Mutations in a nanobody designed against a Pleomorphomonadaceae cytoplasmic protein

The target is a cytoplasmic protein from Pleomorphomonadaceae: MRLAFALLALSCSTVMAAAGEIPACDDASVLSTLSSRQAWAEAHTWKDGVTIAALDRVGERRLVTEGFSSIDRRYCAARAELTASRPTALYYVVSANEGFAGYGWNVEFCLSGHDPYYVYGNDCQVLK

Starting nanobody, numbered sequentially along the chain: QLQLVESGGGLVQAGGSLRLSCTASGRTNNMGWFRQGPGKEREFVALINIWYDSTYYADSVKGRFTISRDNAKNTLYLQMNSLKSEDTAVYYCAAQSVNSRSFSFYDYWGKGTRVTVSS

In silico complex, binder last:
Amino acid sequence: MRLAFALLALSCSTVMAAAGEIPACDDASVLSTLSSRQAWAEAHTWKDGVTIAALDRVGERRLVTEGFSSIDRRYCAARAELTASRPTALYYVVSANEGFAGYGWNVEFCLSGHDPYYVYGNDCQVLK
Amino acid sequence: QLQLVESGGGLVQAGGSLRLSCTASGRTNNMGWFRQGPGKEREFVALINIWYDSTYYADSVKGRFTISRDNAKNTLYLQMNSLKSEDTAVYYCAAQSVNSRSFSFYDYWGKGTRVTVSS
């Protein structure tokens, strides 16, 4: 009689800790940065009353790893509730900040329907 | 702070080709080409983002124009083939600096280079 005991490995992957130096898509500092940068751009550039009121449905779409297994870019999406417009998709990429010191991270983002200069192509395509 | 200098504009016959250049004085993220024809609003032509390996073209230029970049020279190119009279415009280079605080916006613009397509 074989005693096959199934070890239910509760693999609590600490994915964030093992994902290298860049934050996860739902990292609080990342989300706060998105909101404050949109608020700054609204106040200084757009002046359309469009700010981020809430973010939900945050998810990772894909990863880019270059070189020796560190994650270089994390492609993310969320649903953004906006103050003066309909809710829309928010696409953002969290990347390593490869300055002279090599510390930190950066994030770029695009609100679907809010890129009139095609900085990110048609409908945020560059950040998808 | 960041300066963009376009060159390569001129007079060309319909069906001809021309290559525009734009040299940036510093590091950039997203870059693009825009144009403004006589009596028209400025319109998008093409963009490139080398970090995400992406290009995108306006429908009016797809298949005829090619955007590219030489990272070593901080220079953006627009190869324009099969030119038409409708392509007559001032062509502007636009860039987002690495330190930009307004996303979905180009912080810096060149003064433009004129392209005239004659029949």

All structures and effects on binding are computed, not measured.

Round 1 tests R101Y/Y106I in the binder's CDR3, and the predicted interaction is greatly weakened. In the starting design, binder Arg101 lies against target Trp40, and binder Tyr106 against target Tyr117 and Val119. The variant cannot be placed reliably, so lost aromatic packing at position 106 is only a possible cause.

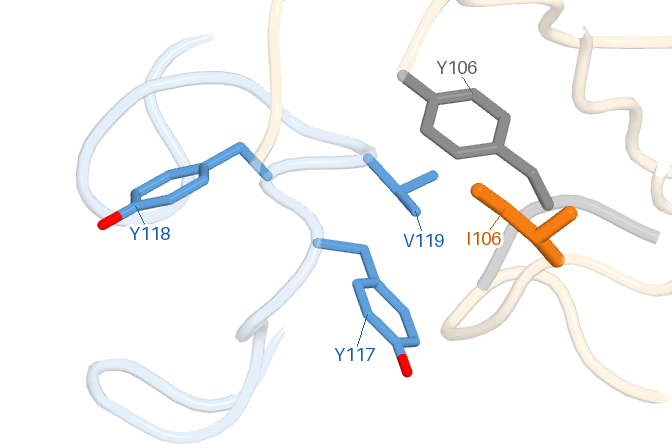
Y106I beside target Tyr117, Tyr118 and Val119, with the old side chain gray, the new one orange and target residues blue. Dashes in these pictures mark polar contacts in a single prediction; the text follows the consensus of the predictions, so the two can differ.

Carrying Y56T/F103D in round 2, the nanobody is expected to be a much weaker binder than the incumbent. Binder Tyr56, at the end of CDR2, originally meets target Tyr118, Gly121 and Asn122, while binder Phe103 meets target Arg37, Glu108, Phe109 and Tyr120. The new pose is uncertain, but both rings are gone, and aspartate may repel target Glu108.

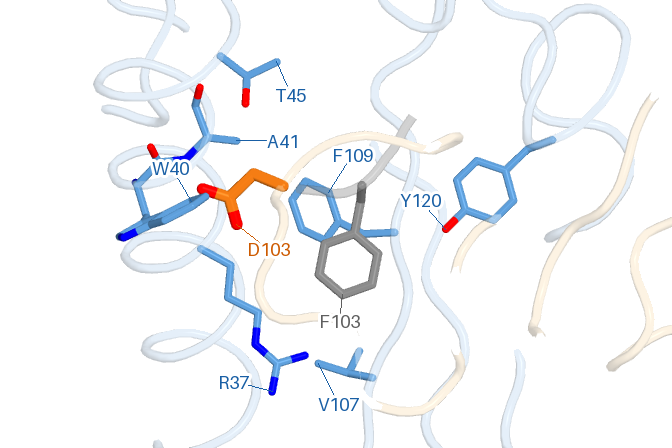
F103D laid onto the incumbent's pose, with target Arg37, Phe109 and Tyr120.

If given Y52F/S104R, as in round 3, the nanobody is predicted to bind far worse. In the incumbent, Tyr52 of CDR2 touches target Arg73, Val93, Val126 and Leu127, and binder Ser104 hydrogen-bonds to target Asp115. No dependable pose emerges. Arginine complements the aspartate's charge but may be too large.

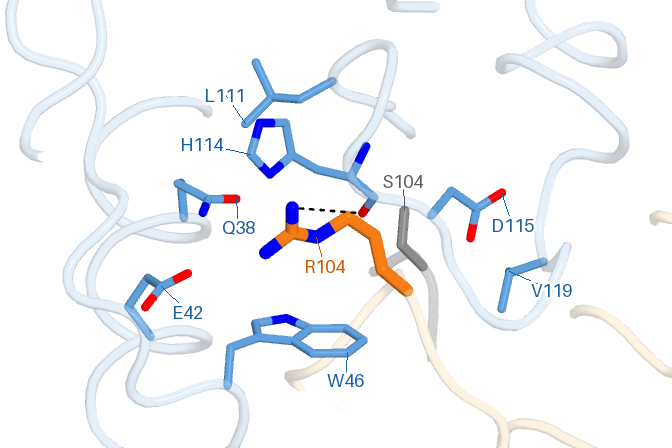
S104R near target Trp46, His114 and Asp115.

The S104I variant of round 4 is predicted to associate far less readily than the incumbent. Its placement is unresolved, but isoleucine cannot reproduce serine's hydrogen bond to target Asp115, and its branched side chain may crowd the site.

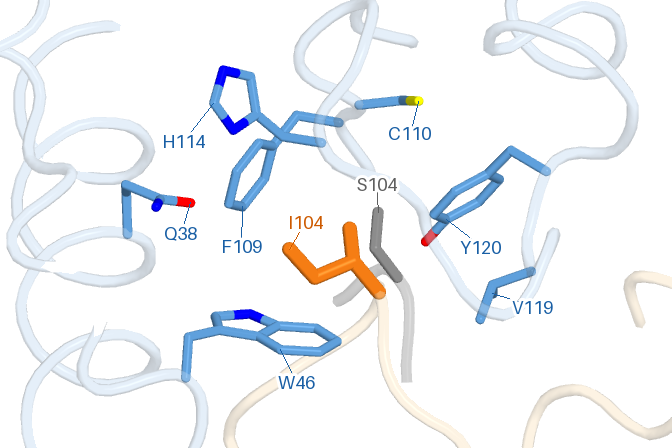
S104I among target Trp46, Phe109, His114 and Val119.

In round 5, with L47M/Y106V, the modelled interaction is sharply weakened. Binder Leu47, at the start of CDR2, originally rests on target Tyr118, next to the residues covered by binder Tyr106. The new contacts are unknown, though valine plausibly covers less of this aromatic loop than tyrosine does.

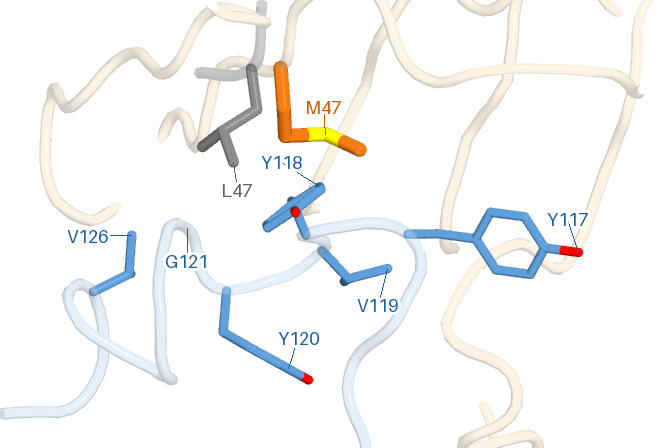
L47M with target Tyr118, Val119, Tyr120 and Val126.

With Q96L at the base of CDR3, the round 6 design is modelled as a weaker binder. Binder Gln96 only grazes target Glu108, Val119 and Tyr120, and leucine still grazes the latter two. However, binder Arg101 leaves target Trp40, and binder Ser102 loses its hydrogen bond to target Thr45, suggesting that glutamine helps position the loop.

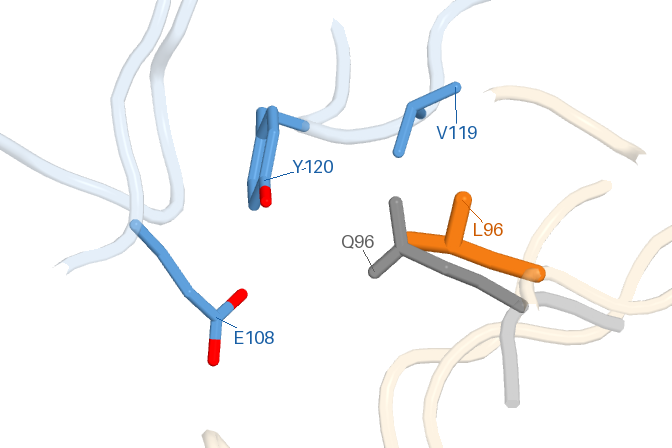
Q96L near target Glu108, Val119 and Tyr120.

Given S104G in round 7, the nanobody is predicted to bind worse. Glycine removes the hydroxyl that bonds to target Asp115, and no reliable pose results. The penalty is milder than with isoleucine, so this position may tolerate a missing side chain better than a bulky one.

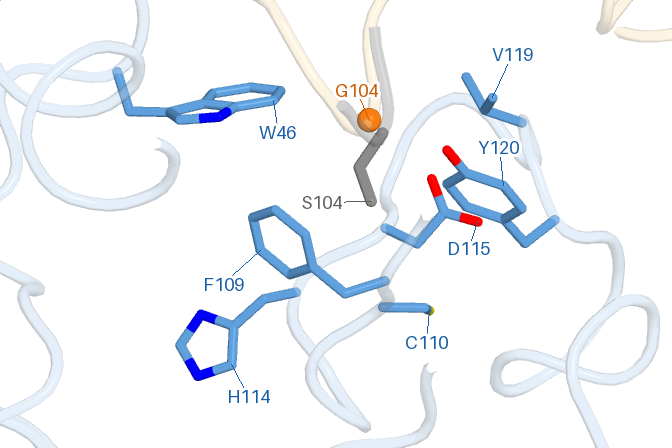
S104G beside target His114, Asp115 and Val119.

The R101S/F105L variant of round 8 is expected to associate less readily. Both mutations shrink binder side chains that lie on a target helix: Arg101 on target Trp40, and Phe105 on target Thr45 and Trp46 as well as the loop residue Tyr117. Reduced packing is a plausible cause, although the new geometry is uncertain.

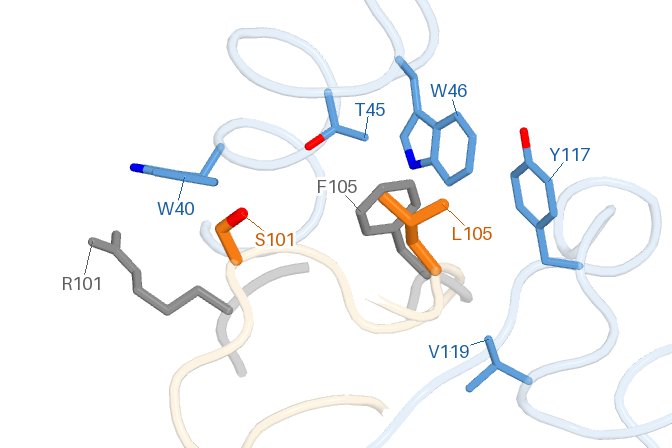
R101S/F105L with target Trp40, Thr45, Trp46 and Tyr117.

In round 9, N49F/R101W weakens the predicted interaction. Large rings replace binder Asn49, which touches target Val126, and binder Arg101, which touches target Trp40. Without a trustworthy pose, the contacts cannot explain the loss or assign it to either mutation.

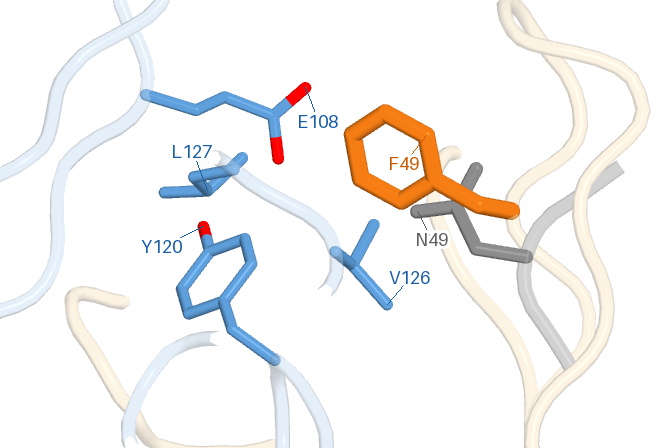
N49F near target Glu108, Tyr120, Val126 and Leu127.

Carrying I50F/S54A in CDR2, the round 10 design is predicted to be a stronger binder, and it becomes the incumbent. Binder position 50 has no persistent target contact before or after, and Ala54 only brushes target Val126, where serine packed. Elsewhere, binder Asn49 and Trp51 gain hydrogen bonds to the target strand residue Glu108, against which Trp51 also packs. The pair may therefore act indirectly, by reshaping CDR2.

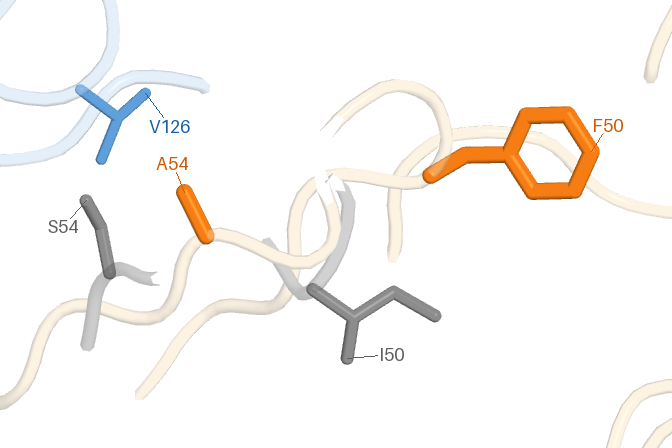
I50F/S54A with target Val126.

If this incumbent is given S102D/Y106A, as in round 11, it is expected to bind far worse. Binder Ser102 touches and hydrogen-bonds to target Thr45, a role that a charged aspartate may fill poorly. Alanine removes the ring lying on target Tyr117 and Val119. The variant's own pose remains undetermined.

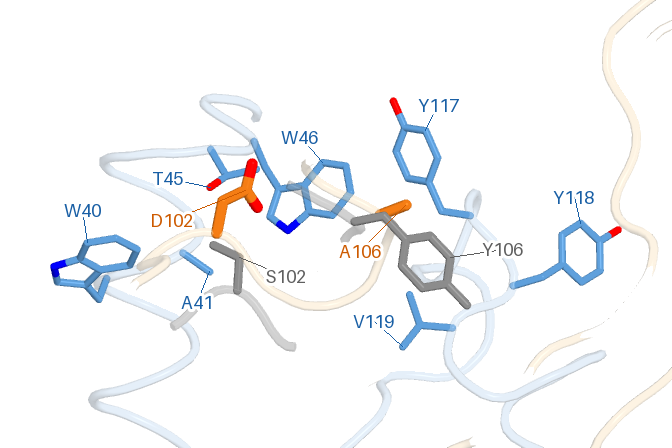
S102D/Y106A laid onto the incumbent's pose, with target Thr45, Tyr117 and Val119.

The W51T/F105K variant of round 12 is predicted to associate far less readily. Binder Thr51 trades tryptophan's contacts with target Glu108 for a backbone hydrogen bond to target Arg73. Binder Asn49 also loses its bond to Glu108, although binder Tyr52 gains packing there. Binder Lys105 still meets target Thr45, Trp46 and Tyr117, but burying a charge in place of a ring may be costly.

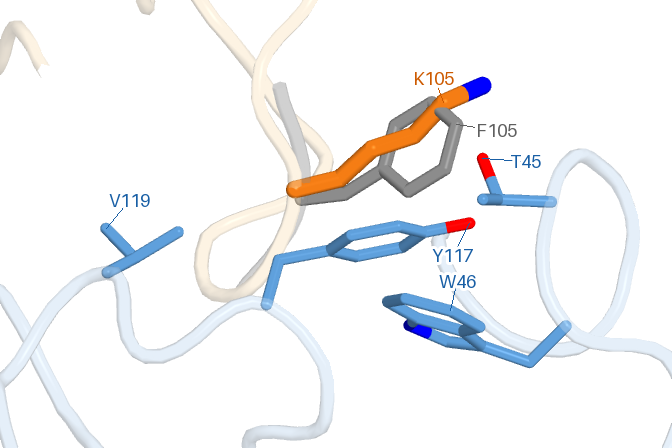
F105K against target Thr45, Trp46 and Tyr117.

In round 13, with Y56L/F103I, the computed interaction is greatly weakened. Binder Tyr56 packs against target Gly121, Asn122 and Gln125, a patch that leucine scarcely reaches. Binder Ile103 keeps target Arg37 and Phe109 and adds Ala41, but leaves Glu108 and Tyr120, and its backbone hydrogen bond moves from target Tyr120 to Trp46. Binder Asn49 and Ser102 lose their hydrogen bonds too. Either mutation could be responsible.

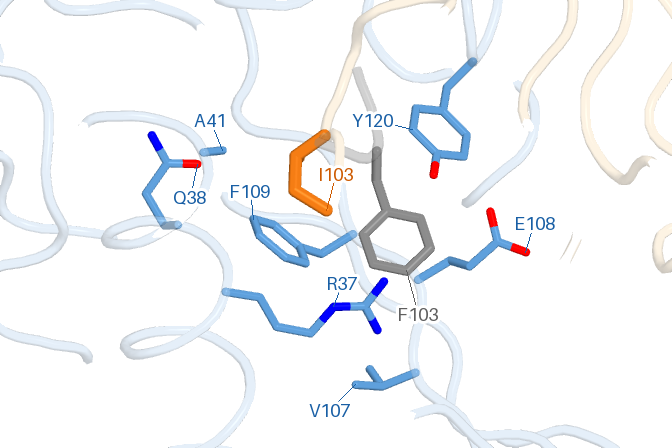
F103I among target Arg37, Ala41, Phe109 and Tyr120.

With N30V/Y56H, the round 14 design is expected to be a much weaker binder. In CDR1, Val30 keeps asparagine's packing on target Val119 but cannot form its hydrogen bond to target Glu108, and binder Asn49 and Trp51 lose theirs as well. Binder His56 makes no lasting contact. Gains elsewhere, including a bond from binder Ser104 to target Asp115, apparently do not compensate.

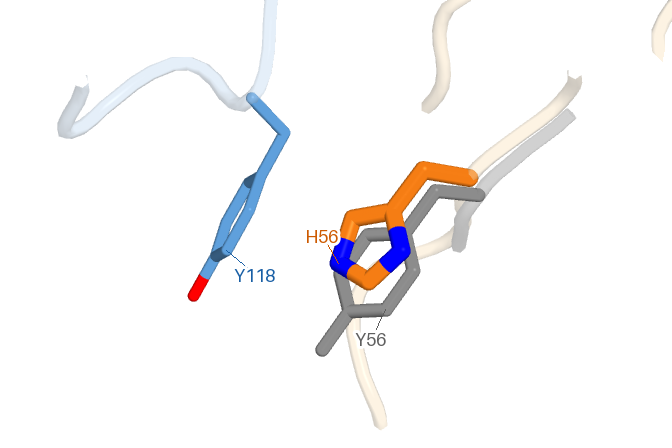
Y56H with target Tyr118, the old binder laid onto the new pose.

Given Y52G/F103L in round 15, the nanobody is predicted to bind better, and both mutations are carried forward. Binder Gly52 gives up tyrosine's packing on target Arg73 and Val93, and the pose shifts. Binder Leu103 leaves phenylalanine's site for the target helix, lying on Trp40 and Ala41 with a backbone hydrogen bond to Trp46. Binder Asn29 now bonds to target Glu108 as Asn49 and Trp51 release it, and binder Asn30 bonds to the backbone of target Val119. The smaller residues may jointly allow a better seating.

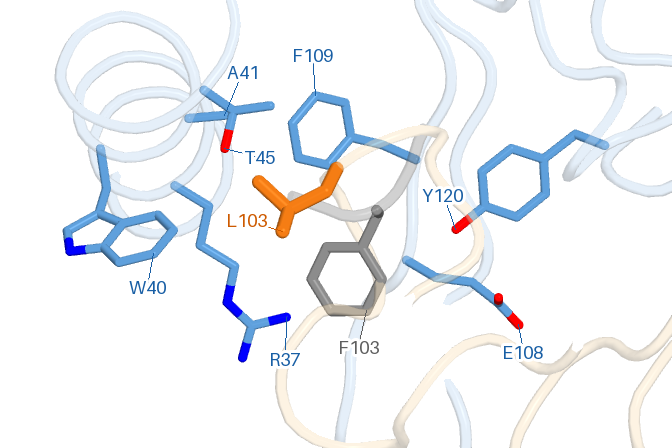
F103L with target Arg37, Trp40, Ala41 and Phe109.

The Y56G variant of round 16 is expected to associate less readily than the incumbent. Binder Tyr56 spans target Tyr118, Gly121, Asn122 and Gln125, whereas glycine only skims Gln125. Binder Phe105 gains contact with target Thr45, but this seems too little to replace the ring's broad packing.

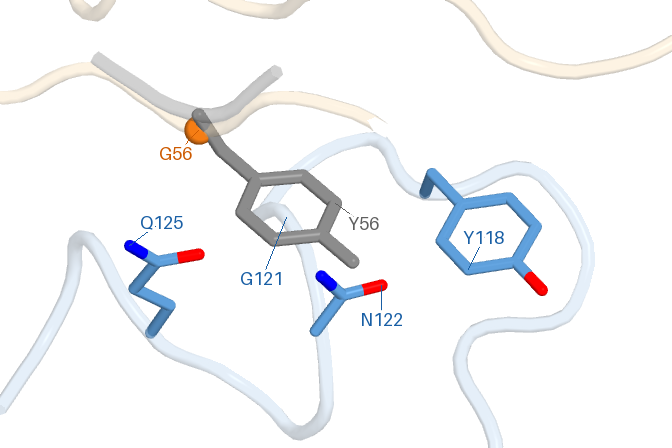
Y56G beside target Tyr118, Gly121, Asn122 and Gln125.

In round 17, L47T strengthens the predicted interaction and is retained. Binder Leu47 packs against target Val119, Tyr120 and Val126, whereas threonine hydrogen-bonds to the backbone of Val119. Binder Asn30 gains packing on target Val119 and Tyr120, although binder Thr55 loses a backbone bond to target Gln125 and binder Tyr56 leaves target Tyr118. A small hydroxyl-bearing residue appears to suit this loop's accessible backbone.

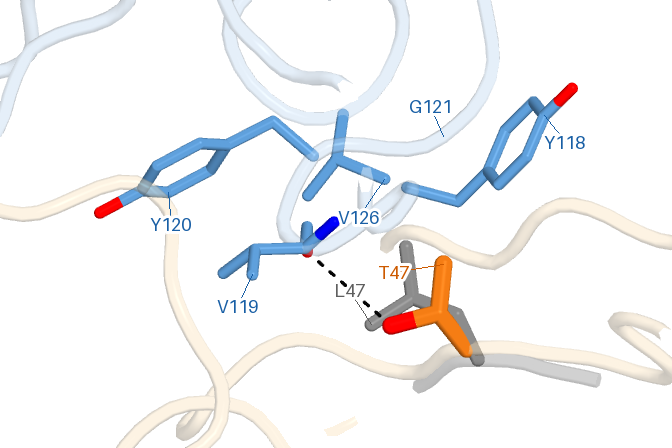
L47T near target Val119, Tyr120 and Val126.

The best design of the series carries L47T/I50F/Y52G/S54A/F103L. It has a confidently modelled interface and is predicted to bind far better than the start.

Its sequence: QLQLVESGGGLVQAGGSLRLSCTASGRTNNMGWFRQGPGKEREFVATINFWGDATYYADSVKGRFTISRDNAKNTLYLQMNSLKSEDTAVYYCAAQSVNSRSLSFYDYWGKGTRVTVSS

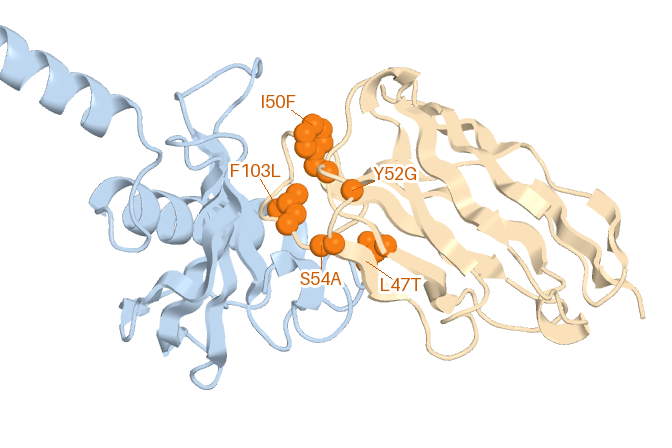
The final complex, with the target pale blue, the binder pale orange and side chains that differ from the start as orange spheres.

The predictions favor a binder that covers the target loop from Tyr117 to Asn122 with aromatic side chains, here Phe44, Tyr56, Phe105 and Tyr106, although only Tyr56 is tested alone. They also favor polar partners for that loop: binder Asn30 and Thr47 bond to the backbone of target Val119, and binder Gln96 to target Tyr120. On the target strands, Glu108 takes a hydrogen bond from binder Asn29, while target Arg73 packs against binder Trp51 and forms a salt bridge with binder Asp53. Serine is preferred at binder position 104, beside target Asp115, and binder Leu103, introduced with Gly52, suits the target helix at Trp40 and Ala41.

The predictions disfavor bulk or glycine at binder position 104, leucine at 96 and loss of the ring at 56. Less certainly, since the evidence comes from paired mutations, they argue against replacing binder Arg101, removing the rings at 51, 105 or 106, and placing charges at 102 through 105.